The nanobody studied here covers a mostly helical surface on spore coat protein F (or a similar coat protein) from Heliophilum fasciatum, where hydrophobic side chains lie among amides and positive charges. All structures and effects on binding are a model's estimates, and none has been measured.

Target sequence: MMLTLAPHETLELHELLRSEVLTAKKLKATIPMIQDPDLKTATTNCLNARMRKINDIQQFCQSTGMLQ

Starting nanobody: EVQLVESGGGLVQPGGSLRLSCAASGRTSSINRLGWFRQAPGKGRELVASILTIGDLEYYPDSVEGRFTISRDNAKRMVYLQMNSLRAEDTAVYYCAAQGRGSSGNEFNYWGQGTQVTVSS

Computed backbone of the complex, before any changes:
């Protein structure tokens, strides 16, 4: 099954993907600086959740041919 | 189709280091995630590192965090696992894995044949 996106949906997905990757990179850079173990764990869980979201968006884009 | 071939396993002393390599071939442009798994005798397969191809975002479980590092060289189509401060419990067959076209959810759908790592004094 091939999914087809309208042009504005394509732009919105690209912007979403870029934003999520930037946020994940900021979290990765921040985690080593966290001293409080509870905050470090919570921030790490946040990073992992964002990485799952990035993977889902990338996989969807590949199914529509958007990222070829 | 994606083909994965691991290499670099062997015998190493506790506290030592070892670098595993995985050569990827075929339709590698569709890969969105790469990873390393291990399976000790009598146990299930365990993820020990993964990397998203966009942004090279890495994940490690607590058992290896700070000791193992996944990396890749996209030009050479290589994935690496640097293993430091090795312990006896790291002894396992290590598998390279990829998630690409045809996968659902967070499943890895391409696998190598494995390379043995033995940590023994």
């Amino acid at each position: 099954m091939m999914l087809t996106l309208a042009p504005h949906e394509t732009l919105e997905l690209h912007e979403l993907l870029r934003s999520e990757v930037l946020t994940a990179k900021k979290l990765k850079a921040t985690i080593p600086m966290i001293q409080d173990p509870d905050l470090k764990t919570a921030t790490t869980n946040c990073l992992n959740a964002r990485m799952r979201k990035i993977n889902d968006i990338q996989q969807f884009c590949q199914s529509t041919g958007m990222l070829q | 189709e994606v083909q994965l071939v691991e290499s670099g396993g062997g015998l190493v002393q506790p506290g030592g280091s070892l670098r595993l390599s995985c050569a990827a071939s075929g339709r590698t442009s569709s890969i969105n995630r790469l990873g390393w798994f291990r399976q000790a005798p009598g146990k299930g397969r365990e993820l020990v590192a993964s990397i998203l191809t966009i942004g090279d975002l890495e994940y490690y479980p607590d058992s290896v965090e700070g000791r193992f590092t996944i990396s890749r060289d996209n030009a050479k189509r290589m994935v690496y696992l640097q293993m430091n401060s090795l312990r006896a419990e790291d002894t396992a067959v290590y598998y390279c894995a990829a998630q690409g076209r045809g996968s659902s959810g967070n499943e890895f759908n391409y696998w190598g044949q494995g390379t043995q790592v033995t940590v023994s004094s």

Numbering is sequential along each chain, not by an antibody scheme. Mutations are always in the binder. Each variant is compared with the reference, the best design so far, which is initially the starting nanobody.

## Variant 1

What does E107W do in CDR3?

Result: Predicted affinity is lower. Binder E107 has no stable contact to lose, and with tryptophan the complex cannot be placed reliably, so the contacts offer no explanation.

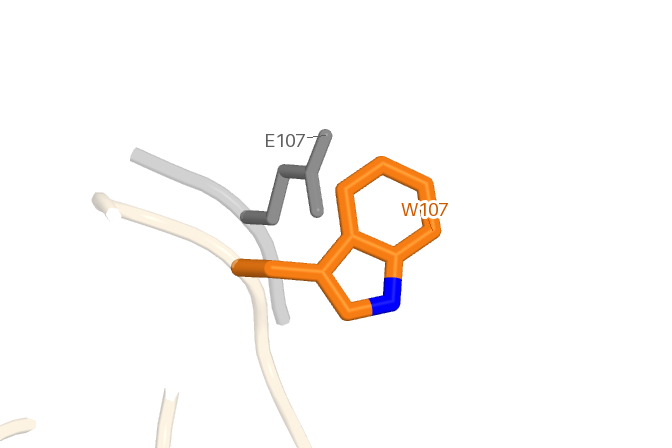
E107W, with no target residue near enough to draw; close-ups show old side chains in gray, new ones in orange and target residues in blue. In every panel, a dashed line is a polar contact in that particular model; some don't hold up in repeat predictions, and the text doesn't count them.

## Variant 2

How do L57R in CDR2 and R101T in CDR3 fare together?

Result: The pair is expected to hurt, and the binding geometry becomes uncertain. Binder L57 rests against target A24, K25 and M51, while binder R101 hydrogen-bonds to the backbone of target Q62. Arginine might be repelled by target K25, but either mutation could be responsible.

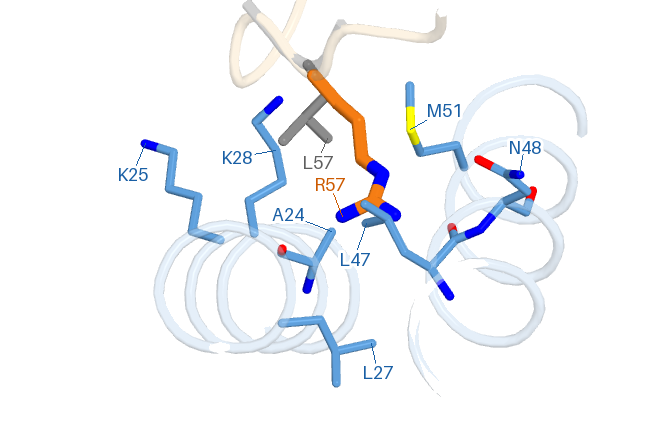
L57R with target A24, K25, K28 and M51.

## Variant 3

What follows from I54V in CDR2 with S104Y in CDR3?

Result: Predicted affinity falls, and no dependable arrangement emerges. Binder I54 contacts target L17, V21 and Q58, which the shorter valine may struggle to reach. Alternatively, tyrosine may be too bulky where binder S104 only grazes target Q59.

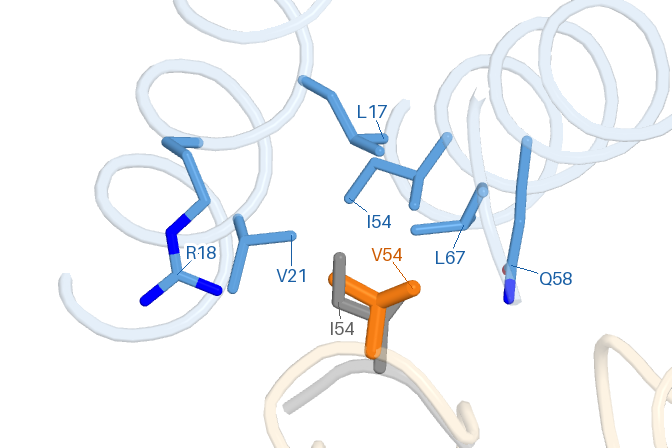
I54V with target L17, V21 and Q58.

## Variant 4

What is the effect of T53L in CDR2?

Result: It is expected to hurt. Binder T53 hydrogen-bonds to target Q58, which a leucine side chain cannot do. That loss is a plausible cause, though the variant's placement is too uncertain to confirm it.

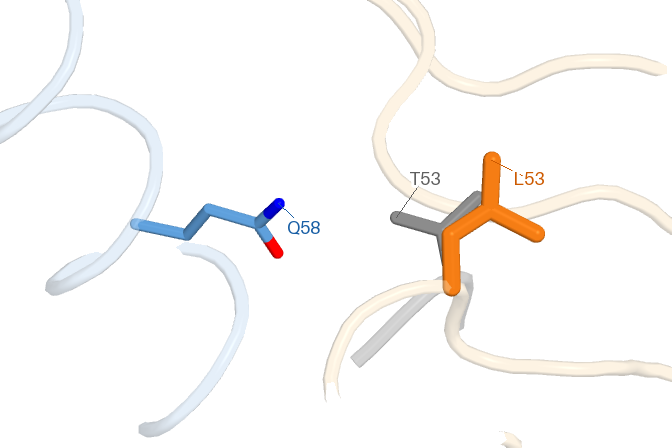
T53L with target Q58.

## Variant 5

What happens with R33L in CDR1 and Q99N in CDR3?

Result: Predicted affinity is higher, and this becomes the reference. Binder L33 lies against target N55, which arginine hardly reached, and the shorter N99 keeps hydrogen bonds to target N55 and Q59. Elsewhere, binder Y59 gains target T44 and M51, the backbone of binder D56 bonds to target K28, and binder T53 loses its bond to target Q58. The loops seem to settle differently, but neither mutation can be credited alone.

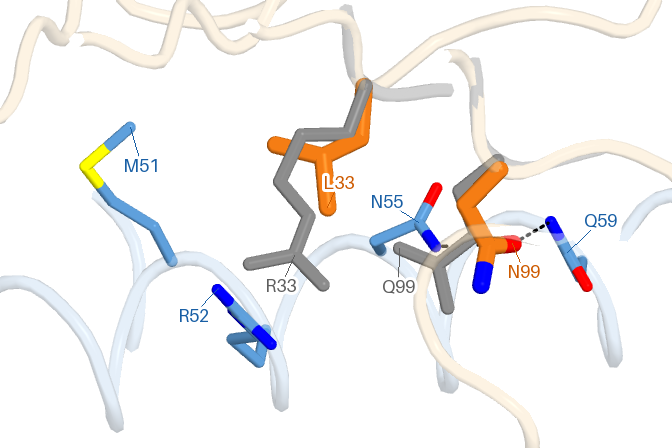
R33L and Q99N with target M51, R52, N55 and Q59.

## Variant 6

How does L57A change matters in CDR2?

Result: It is expected to help, and is carried forward. Leucine presses on target A24, K25 and M51, whereas alanine only brushes them. Its neighbors benefit: the backbone of binder G55 bonds to target K25, binder E58 forms a salt bridge with target K28 as the D56 bond disappears, and binder Y59 reaches target L47. A smaller side chain probably lets the loop sit closer.

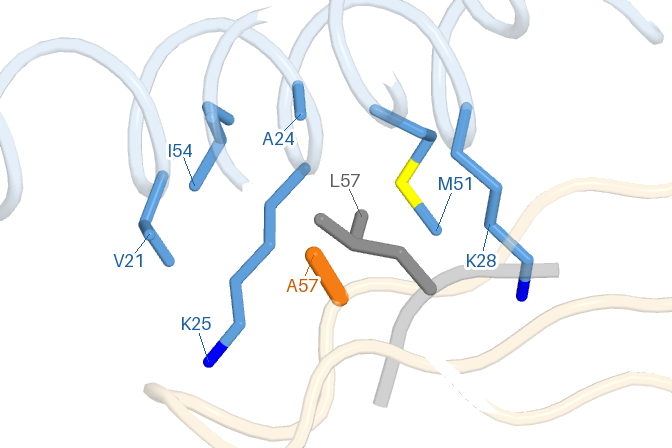
L57A with target V21, A24, K25, K28 and M51.

## Variant 7

What comes of N32D in CDR1 with G100T in CDR3?

Result: Predicted affinity is much lower, with no trustworthy model of the complex. Binder N32 contacts target Q58 and hydrogen-bonds to target Q62; aspartate adds charge and removes the side chain's donor group. Threonine may also restrict the backbone at binder G100, near target Q59.

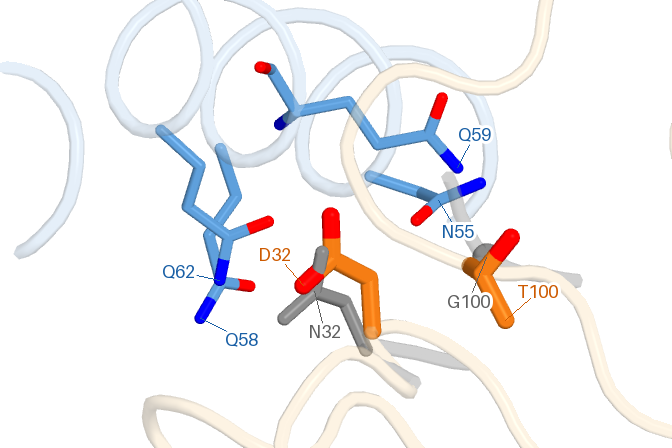
N32D and G100T with target N55, Q58, Q59 and Q62.

## Variant 8

How does CDR2 respond to L52K and Y59S?

Result: The pair is expected to hurt badly, and the model cannot settle on a docking position. Binder L52 covers target M51, I54 and N55, and binder Y59 covers target T44, L47, N48 and M51. A charged lysine and a tiny serine both seem poor substitutes over this partly hydrophobic patch.

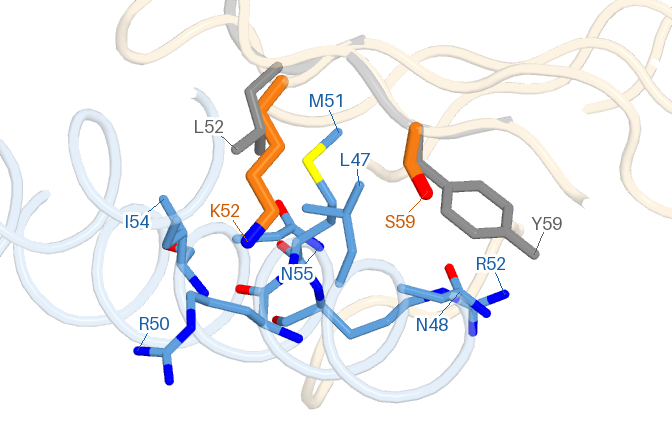
L52K and Y59S with target L47, N48, M51, I54 and N55.

## Variant 9

What about S30T in CDR1 and Y59F in CDR2?

Result: Predicted affinity is essentially unchanged, so the reference stays. Binder residue 30 skims target Q62 either way. Phenylalanine covers the same target residues as tyrosine, suggesting that the ring matters more than its hydroxyl.

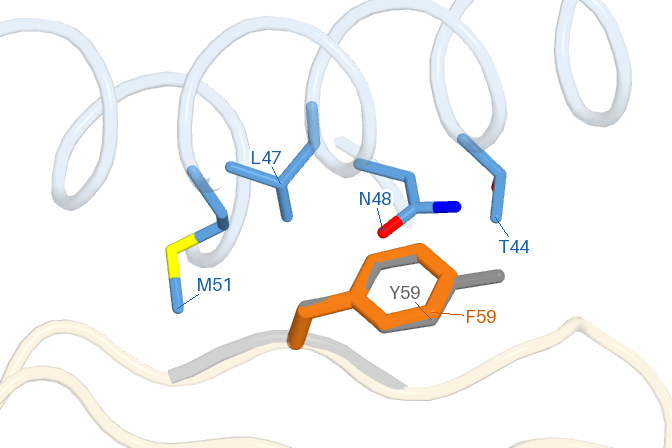
Y59F with target T44, L47, N48 and M51.

## Variant 10

What does N32D do alongside I51A in CDR2?

Result: Predicted affinity drops sharply, and the binder's position is unresolved. Both variants containing N32D fare poorly, which casts suspicion on disturbing its contacts with target Q58 and Q62. Yet binder I51, though scarcely touching target M51, may support the loop from within.

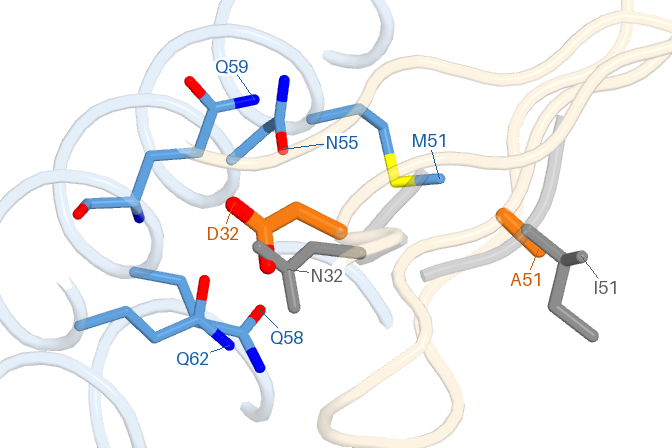
N32D and I51A with target M51, N55, Q58 and Q62.

## Variant 11

How does E107W fare in the current reference?

Result: It is expected to make little difference, and is not kept. Unlike glutamate, tryptophan reaches target R52, but binder N106 loses its hydrogen bonds and packing there. The gain and loss may cancel.

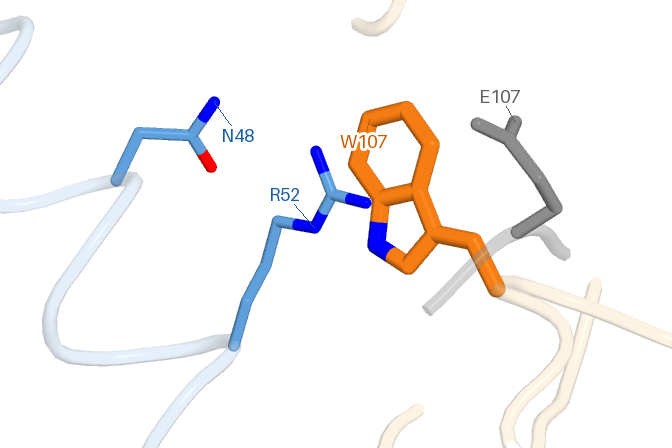
E107W with target N48 and R52.

## Variant 12

What if E107W is combined with L33S in CDR1?

Result: Predicted affinity rises, and both mutations enter the reference. Binder S33 hydrogen-bonds to target N55, where leucine only packed, and W107 spreads over target M51, R52 and N55. The backbones of binder S103 and G105 bond to target Q59 and R52 respectively, while binder N99 and N106 lose bonds to target N55 and R52. Since E107W alone is neutral, serine seems to make the difference, perhaps by leaving room for the ring.

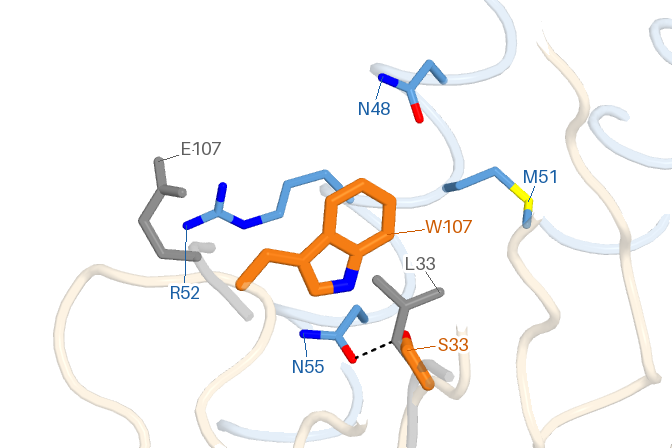
L33S and E107W with target N48, M51, R52 and N55.

## Variant 13

What does A57L, restoring the original leucine, do now?

Result: It is expected to hurt greatly. Leucine again presses on target A24, K25 and M51, but binder G55, Y60 and D62 lose their contacts with target K25, K28 and T44 respectively. Gains by binder N99 and W107 evidently do not compensate. As in variant 6, leucine appears too large here.

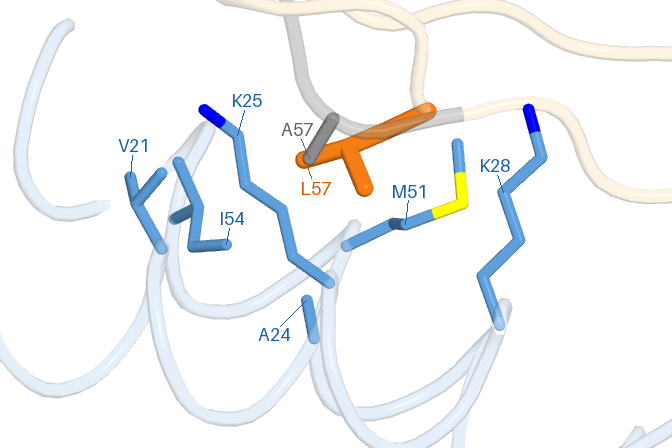
A57L with target V21, A24, K25, K28 and M51.

## Variant 14

What follows from G55A and Y59E in CDR2?

Result: Predicted affinity is far lower, and the docking is unreliable. Alanine may distort the turn where the backbone of binder G55 bonds to target K25. Glutamate replaces the ring over target L47 and M51 with a charge that is probably costly to bury.

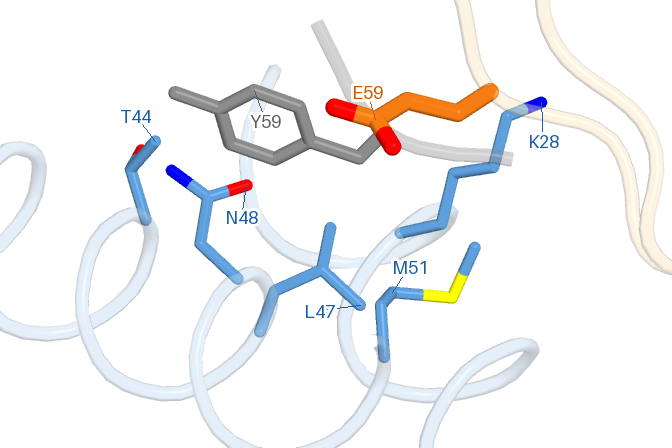
Y59E with target T44, L47, N48 and M51.

## Variant 15

How does Y59E fare with I54L, also in CDR2?

Result: This pair is expected to hurt severely and yields no convincing complex. Leucine stays hydrophobic but alters the shape facing target L17, V21 and Q58. Y59E, shared with the previous variant, is the likelier cause, although it is never tested alone.

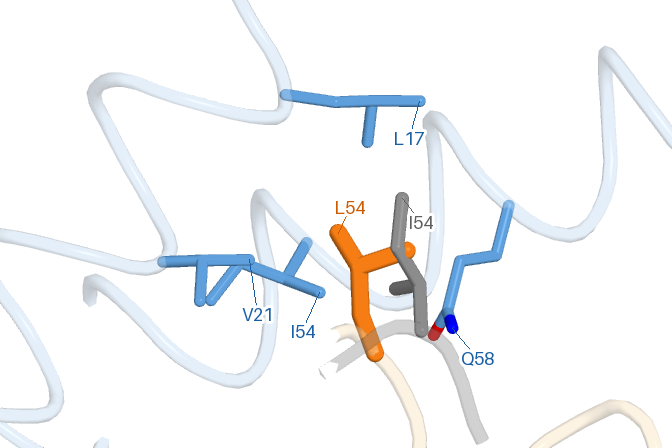
I54L with target L17, V21, I54 and Q58.

## Variant 16

What do T53L and A57V do together in CDR2?

Result: Predicted affinity is higher, making this the reference. Binder V57 nestles against target K25 and K28, whose long carbon chains can suit a compact hydrophobic partner. Binder L53 has no lasting contact, but threonine has already lost its bond to target Q58, which may explain the contrast with variant 4.

Binder E58 and G100 gain backbone bonds to target K28 and Q59 respectively, and N99 packs against target Q59. Binder L52, I54 and G55 give up contacts with target M51, Q58 and K25. Valine is the more obvious contributor, but its effect is not isolated.

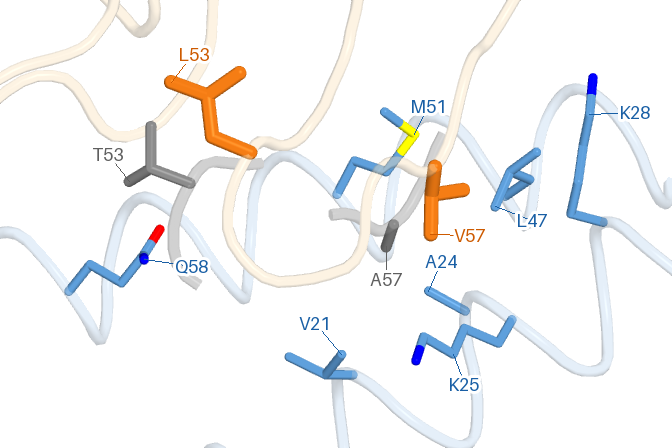
T53L and A57V with target A24, K25, K28, M51 and Q58.

## Variant 17

What is the effect of R101M and G102F in CDR3?

Result: They are expected to hurt substantially. Binder R101 and G102 make backbone hydrogen bonds to target Q62 and Q59, whereas their replacements make only glancing contact. Binder V57 also shifts from target K25 and K28 to M51. Hydrophobic bulk may push this loop off the polar surface.

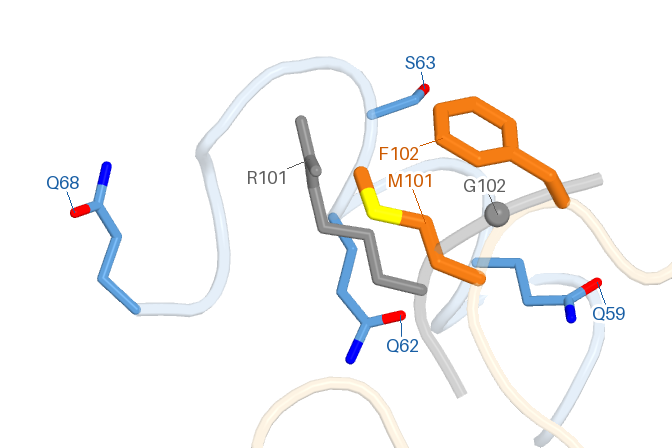
R101M and G102F with target Q59, Q62, S63 and Q68.

## What the target favors

The best design is variant 16, carrying R33S, T53L, L57V, Q99N and E107W. Its interface is modelled with confidence, and its predicted affinity is much higher than the starting nanobody's.

Final nanobody: EVQLVESGGGLVQPGGSLRLSCAASGRTSSINSLGWFRQAPGKGRELVASILLIGDVEYYPDSVEGRFTISRDNAKRMVYLQMNSLRAEDTAVYYCAANGRGSSGNWFNYWGQGTQVTVSS

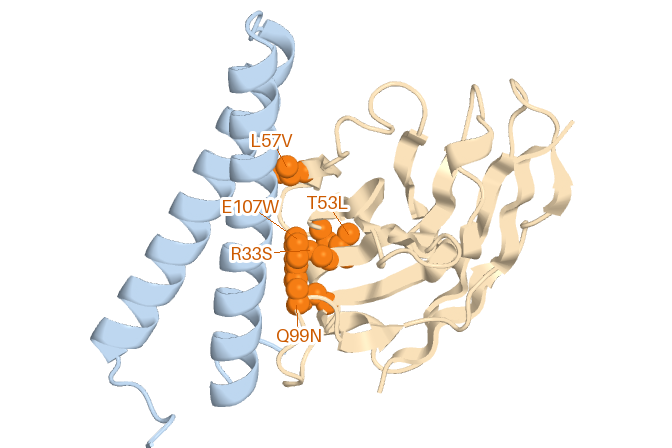
The final complex, with the target in pale blue, the binder in pale orange and side chains that differ from the start as orange spheres.

Around target M51, the predictions favor broad rings: tyrosine or phenylalanine at binder 59, and tryptophan at binder 107 when serine occupies binder 33. Hydrophobic binder L52 and I54 meet target I54 and V21. Beside target K25 and K28, binder 57 does best with something small, such as alanine or valine.

Along target N55, Q58, Q59 and Q62, the predictions favor compact polar side chains at binder 32, 33 and 99, with the backbone of binder 100–102 free to hydrogen-bond.

The clearest thing to avoid is leucine at binder 57. With less certainty, because these mutations come in pairs, the predictions also disfavor charge at binder 32, 52, 57 or 59, loss of the ring at 59, and larger residues in place of G100 or G102.